Nanobody variants against a bacterial NIPSNAP family protein

The target is a bacterial NIPSNAP family protein: MVSAQVVEIRSYNLKPGTRDRFHQLFQTEALPLLRRWKVEVVGYGPSLHDRDSYYLMRAFPSLQERERIEDAFYASDEWRQGPREAILACIESYTTVVVRSDEATLRASSPSDLATLTELNQDYLRSVALTARCSTAPRS

The starting nanobody, numbered sequentially along its chain: QLQLVESGGGLVQAGGSMRLSCAASGTSYYDLVGWHRQAPGKQRELVAKIFINSTTYDDSVKGRFTISRDNTKNTVYLQMNSLKVEDTAVYYCAAAREPNSPFKYWGQGTQVTVSS

In silico complex, binder last:
């Protein structure tokens, strides 16, 4: 097993009224595909603070591996002929940040960065998975 | 890798219309596609971009140009109406994986010449 070095944190802004549909599509169609492609999904779900925000956190061995793996997945027929159109129909916009997975980067390099704000007093969290459940990352 | 191939350029009289196509193939993904242009002696400039279903235009082409996407053909179009001589340039399509990323993949360009 290759240790993850980076965590992608994506925050989706979804079109009004579409978050439940997006969540259903993600859980039932996108997530199984991501797992078949060996993409490590460390967290996902609706934001607690509003009705339209949704997060996705994924771990990768490096920035270069993130690019390679995502390029292959999102270009695949399984994705393009599967849930892609339905999922994209729910999305208004998104932002993405990629941070180091070690505990030192959990202090957030930018206090205004939505993806890192929820972890400020837990520099010593022991795993990426625990940290990954604290914030939202958009899916591409 | 992502390959982008532009087509549809050529000569057109001022006031005319032309449609450019950007066909994509390969294994890289992209959600953001932009049309850029470069006139002789000038820097390349973004003309229009499409992100998922959202479109954005440079002020100089608003109301005249329309960017659109046909996912069944994996093709992005630039419909250019009311063309002006100053629209003469090589037009390039480019793709980026996500918003605020640099455009990484570029086509070879197609010449558009607008004559008076």
């Amino acid at each position: 097993m290759v240790s993850a070095q980076v965590v992608e944190i994506r925050s989706y802004n979804l079109k009004p009224g579409t978050r439940d549909r997006f969540h259903q599509l993600f859980q039932t169609e996108a997530l199984p595909l991501l797992r078949r492609w060996k993409v490590e999904v460390v967290g996902y779900g609706p934001s607690l603070h509003d009705r339209d925000s949704y997060y996705l956190m994924r771990a990768f061995p490096s920035l270069q591996e993130r690019e390679r793996i995502e390029d292959a997945f999102y270009a695949s027929d399984e994705w393009r002929q599967g849930p892609r159109e339905a999922i994209l129909a729910c999305i208004e916009s998104y932002t993405t940040v990629v941070v180091r997975s070690d505990e030192a980067t959990l202090r957030a390099s930018s206090p205004s960065d939505l993806a890192t704000l929820t972890e400020l007093n837990q520099d010593y969290l022991r795993s990426v998975a625990l940290t990954a459940r604290c914030s939202t990352a958009p899916r591409s | 890798q992502l390959q982008l191939v532009e087509s549809g350029g050529g000569l057109v009289q001022a006031g005319g219309s032309m449609r450019l196509s950007c066909a994509a193939s390969g294994t890289s993904y992209y959600d953001l596609v932009g049309w850029h242009r470069q006139a002789p002696g000038k820097q390349r400039e973004l003309v229009a971009k499409i992100f998922i279903n959202s479109t954005t235009y440079d002020d100089s082409v608003k109301g005249r140009f329309t960017i659109s996407r046909d996912n069944t053909k994996n093709t992005v179009y630039l419909q250019m109406n009311s063309l002006k001589v100053e629209d003469t340039a090589v037009y390039y399509c480019a793709a980026a994986r996500e918003p605020n990323s640099p455009f990484k993949y570029w086509g070879q360009g197609t010449q558009v010449t607008v004559s008076s």

All structures and binding outcomes here are computed predictions, not measurements.

If the binder changes Ser28 to Arg, Tyr29 to Ala and Pro99 to Tyr go ahead, the starting nanobody is predicted to be far outperformed. In CDR1, Arg28 takes over Tyr29's packing against target Asp71 and Tyr74, reaches target Ala75 and pairs with Asp71's negative charge. Tyr99 in CDR3 makes no lasting contact. The changes share the credit, and this design becomes the template for further changes.

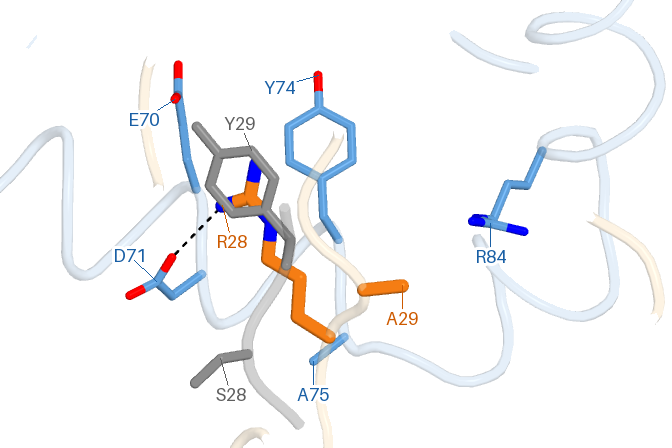
Ser28 to Arg and Tyr29 to Ala near target Asp71, Tyr74 and Ala75, with old side chains gray, new ones orange and target residues blue. These views use one predicted model apiece and draw its polar contacts as dashes; the text follows the consensus of the predictions, so the two can differ.

Against the target, the Asp31 to Val variant is predicted to perform worse than the template. Valine cannot make Asp31's hydrogen bond to target Tyr94 and only grazes that residue, which probably explains the loss. Asp31 stays.

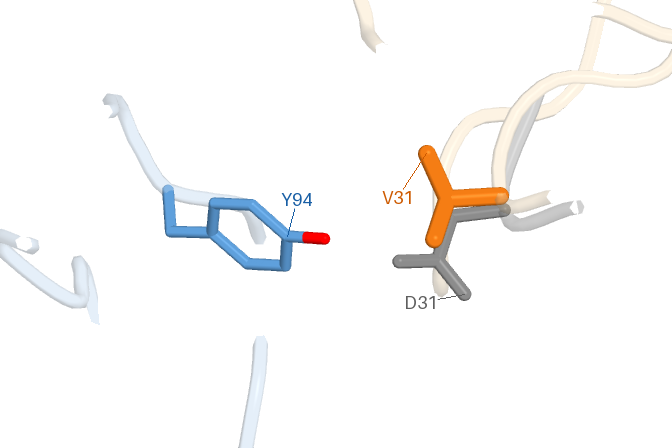
Asp31 to Val beside target Tyr94.

The thing to know about Arg28 to Ala, Ile52 to Val and Glu98 to Asp is that together they leave predicted binding about the same. The binder loses salt bridges to target Asp71 and Arg66, while its Ala28 meets target Arg84 and its Thr27 meets target Ala75. Gains and losses may cancel, and the template stays.

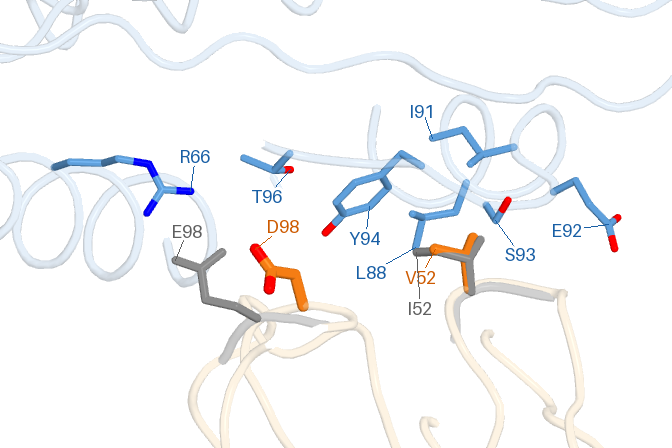
Ile52 to Val and Glu98 to Asp near target Arg66, Ile91 and Tyr94.

Combining Arg28 to Tyr, Tyr30 to Asn and Phe51 to Thr seems to diminish predicted affinity greatly. The variant cannot be placed reliably, so its contacts offer no explanation. Losing Arg28's salt bridge and Phe51's packing against target Ser93 and Tyr94 may both matter. None is kept.

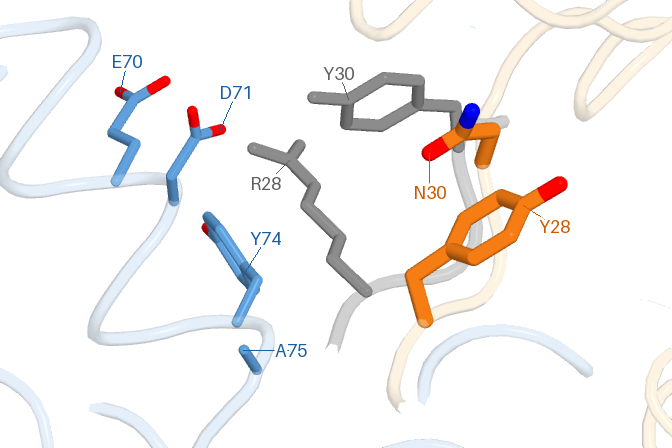
Arg28 to Tyr and Tyr30 to Asn, overlaid on the template's pose near target Asp71 and Tyr74.

If Ile52 to Val goes ahead alone, the template is expected to be outperformed. This CDR2 residue still rests against target Ile91 and Tyr94 but no longer against Glu92. The smaller side chain may fit more easily, though the contacts do not show why. Val52 joins the template, and its benefit suggests that Ala28 and Asp98 together carried a cost earlier.

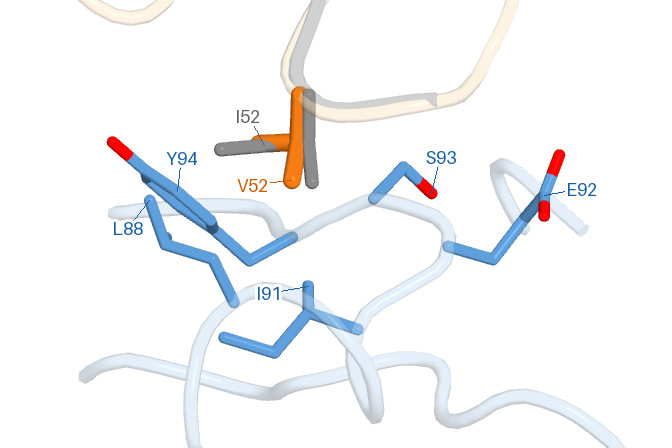
Ile52 to Val beside target Ile91, Glu92 and Tyr94.

Against the target, the variant with Ala29 to Tyr and Tyr99 to Pro is predicted to perform far worse than the template. Tyr29 gains contacts with target Asp71, Tyr74 and Tyr94, but the binder shifts. Its Arg28 leaves target Tyr74 and Ala75, and its Val52 leaves target Tyr94. These losses may outweigh the gains, and both changes are dropped.

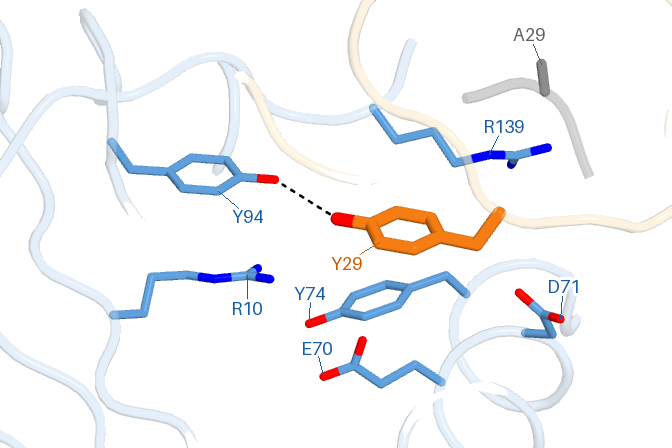
Ala29 to Tyr near target Asp71, Tyr74 and Tyr94, with the old binder overlaid on the new pose.

The thing to know about Asp31 to Asn with Val52 to Ile is that it greatly weakens the modelled interaction. Asn31 keeps the hydrogen bond to target Tyr94 but loses the packing, while Ile52 again touches target Glu92. Undoing the valine gain probably explains part of the drop, and its size suggests that Asn31 also costs something. The template stands.

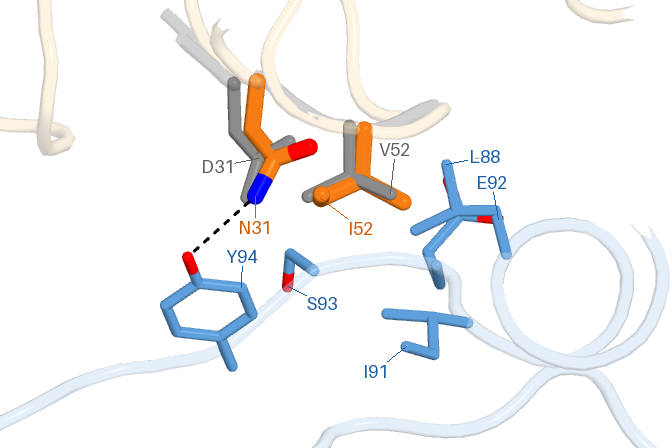
Asp31 to Asn and Val52 to Ile near target Ile91, Glu92 and Tyr94.

Together, Arg28 to Gly, Phe51 to Trp and Val52 to Lys seem to diminish computed affinity sharply, and no dependable complex emerges. Glycine removes a salt bridge, tryptophan adds bulk, and lysine brings a charge to where valine lay against target Ile91 and Tyr94. Any could be responsible, and none is carried forward.

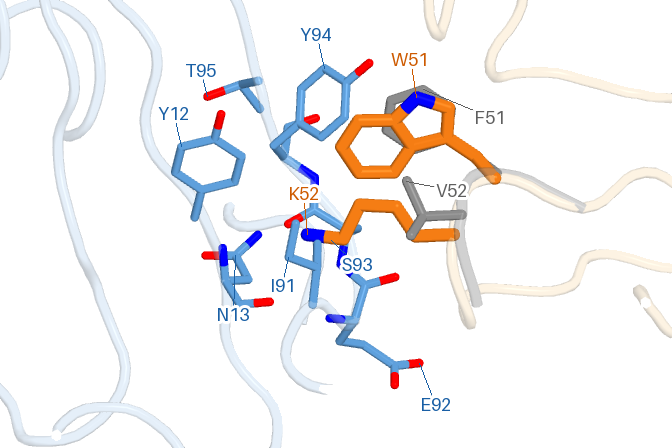
Phe51 to Trp and Val52 to Lys, overlaid on the template's pose near target Ile91, Ser93 and Tyr94.

If Val52 to Lys and Ser54 to Tyr go ahead, the template is predicted to remain much the better binder, so it stays. The variant's placement is again uncertain. Lys52 recurs, suggesting that charge suits this hydrophobic spot poorly, but tyrosine might also disturb the backbone hydrogen bond between binder Ser54 and target Glu92.

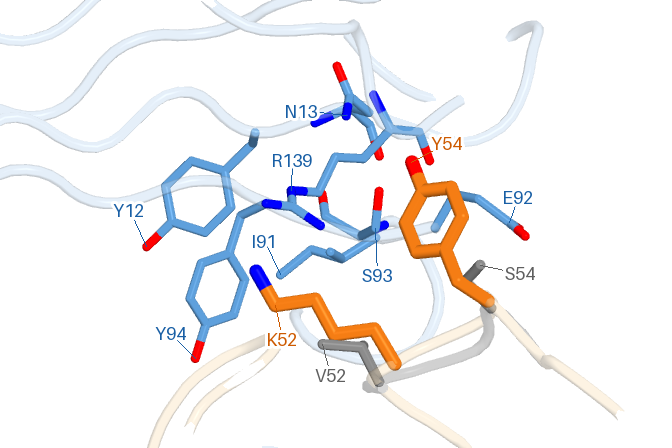
Val52 to Lys and Ser54 to Tyr, overlaid on the template's pose near target Ile91, Glu92 and Tyr94.

Against the target, the variant with only Ala29 to Tyr is predicted to perform worse than the template. The ring settles against target Asp71 and Tyr74, while binder Arg28 trades its packing against target Tyr74 and Ala75 for a salt bridge to Glu67. The two large side chains appear to compete for one stretch of helix. The change is dropped.

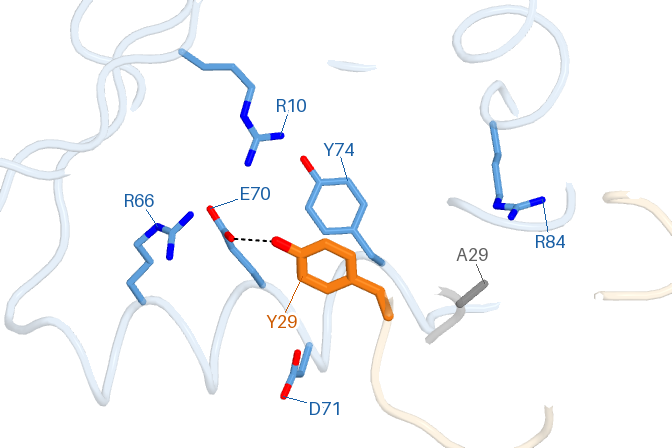
Ala29 to Tyr beside target Asp71 and Tyr74.

The thing to know about Phe51 to Val is that it greatly weakens the predicted interaction. The aromatic ring covers target Ser93 and Tyr94, whereas valine only brushes Glu92. Binder Asn53 also loses its backbone pairing with target Glu92, so the ring probably helps seat CDR2 along the strand. Phe51 stays.

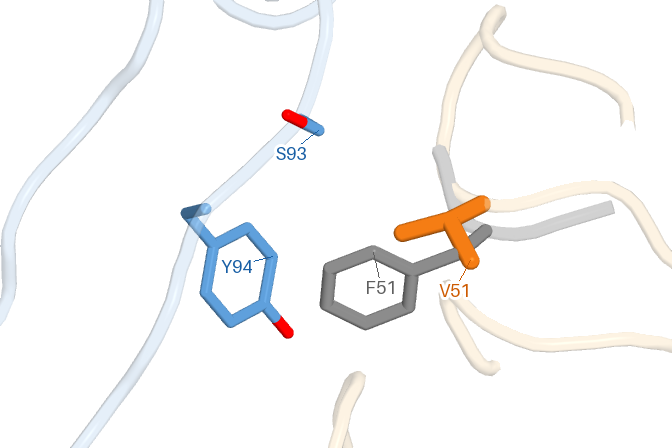
Phe51 to Val beside target Ser93 and Tyr94.

Pairing Arg28 to Ala with Ala29 to Tyr seems to enhance predicted affinity, and this design becomes the template. Tyr29 now lies against target Glu70, Asp71 and Tyr74 and hydrogen bonds to target Arg10 and Tyr94. Binder Glu98 also gains a salt bridge to Arg10. Since the same tyrosine is unfavorable beside Arg28, the small alanine probably gives it room to settle.

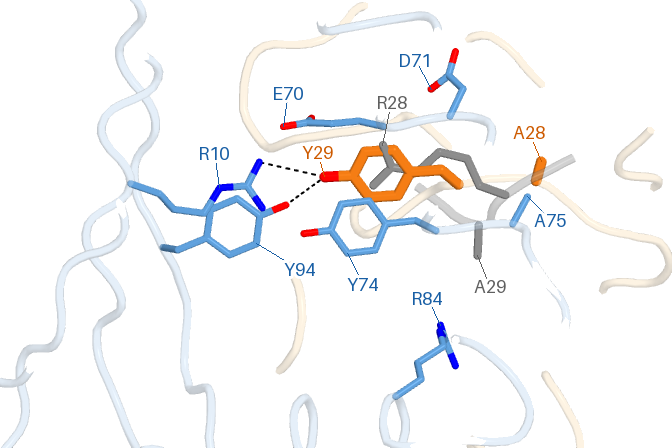
Arg28 to Ala and Ala29 to Tyr near target Arg10, Asp71, Tyr74 and Tyr94.

If Tyr29 to Trp goes ahead, the template is expected to remain the better binder. Tryptophan keeps the packing against the helix but loses the hydrogen bonds to target Arg10 and Tyr94, suggesting that tyrosine's hydroxyl matters as well as its ring. Tyr29 stays.

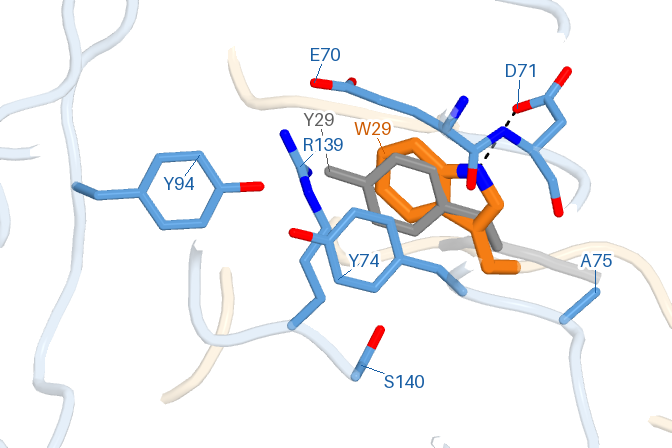
Tyr29 to Trp near target Glu70, Asp71, Tyr74 and Tyr94.

Against the target, the variant with Ala28 to Ser and Glu98 to Asp is predicted to perform worse than the template. Residue 28 hardly touches the target either way. Aspartate keeps the charge but is one carbon shorter, and it loses Glu98's salt bridges to target Arg10 and Arg66 and its hydrogen bond to Thr96. Reach is the likelier cause, although serine may contribute. Neither is kept.

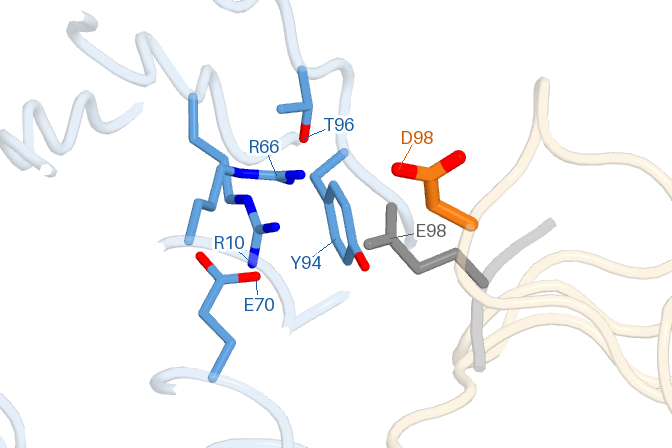
Glu98 to Asp near target Arg10, Arg66 and Thr96.

The thing to know about Ala28 to Ser, Glu98 to Asp and Tyr99 to Pro is that together they greatly weaken the modelled interaction, so the template stands. Asp98 now has no stable contact, and Pro99 only grazes target Arg139. Proline alone separates this design from the previous one, so it appears to deepen the loss. Tyr99 has no lasting contact to explain this, but proline may constrain the shape of CDR3.

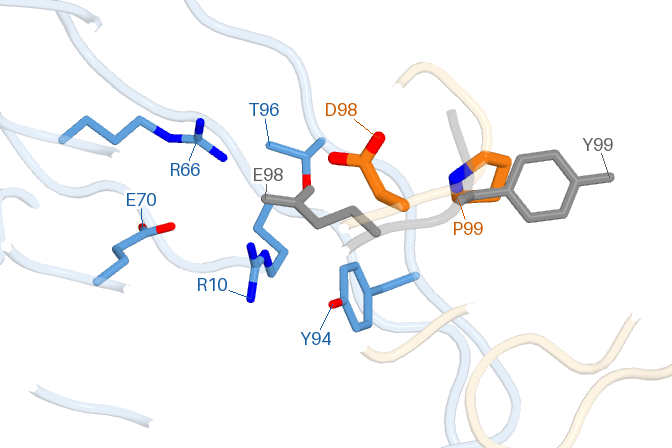
Glu98 to Asp and Tyr99 to Pro near target Arg10, Arg66 and Tyr94.

The best design overall differs from the start by Ser28 to Ala, Ile52 to Val and Pro99 to Tyr, and is predicted to bind far better: QLQLVESGGGLVQAGGSMRLSCAASGTAYYDLVGWHRQAPGKQRELVAKIFVNSTTYDDSVKGRFTISRDNTKNTVYLQMNSLKVEDTAVYYCAAAREYNSPFKYWGQGTQVTVSS

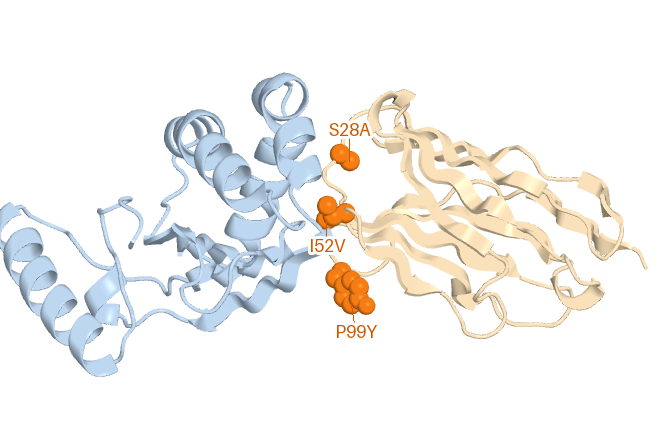
The final complex, with the target pale blue, the binder pale orange and side chains that differ from the start as orange spheres.

The predictions favor a binder that surrounds target Tyr94 and covers the nearby helix. In CDR1, that means tyrosine at 29 for packing and hydrogen bonds, a small neighbor such as alanine at 28, and aspartate at 31. In CDR2, they favor phenylalanine at 51 and a compact, hydrophobic valine at 52, with the backbone of Asn53 and Ser54 paired to target Glu92. In CDR3, Arg97 meets target Glu70 and Asp71, and glutamate at 98 is long enough to reach target Arg10 and Arg66.

The predictions disfavor Arg28 alongside Tyr29, tryptophan at 29, valine at 31 or 51, and proline at 99. Asparagine at 31, lysine at 52 and aspartate at 98 also look worth avoiding, though each appears only with other changes.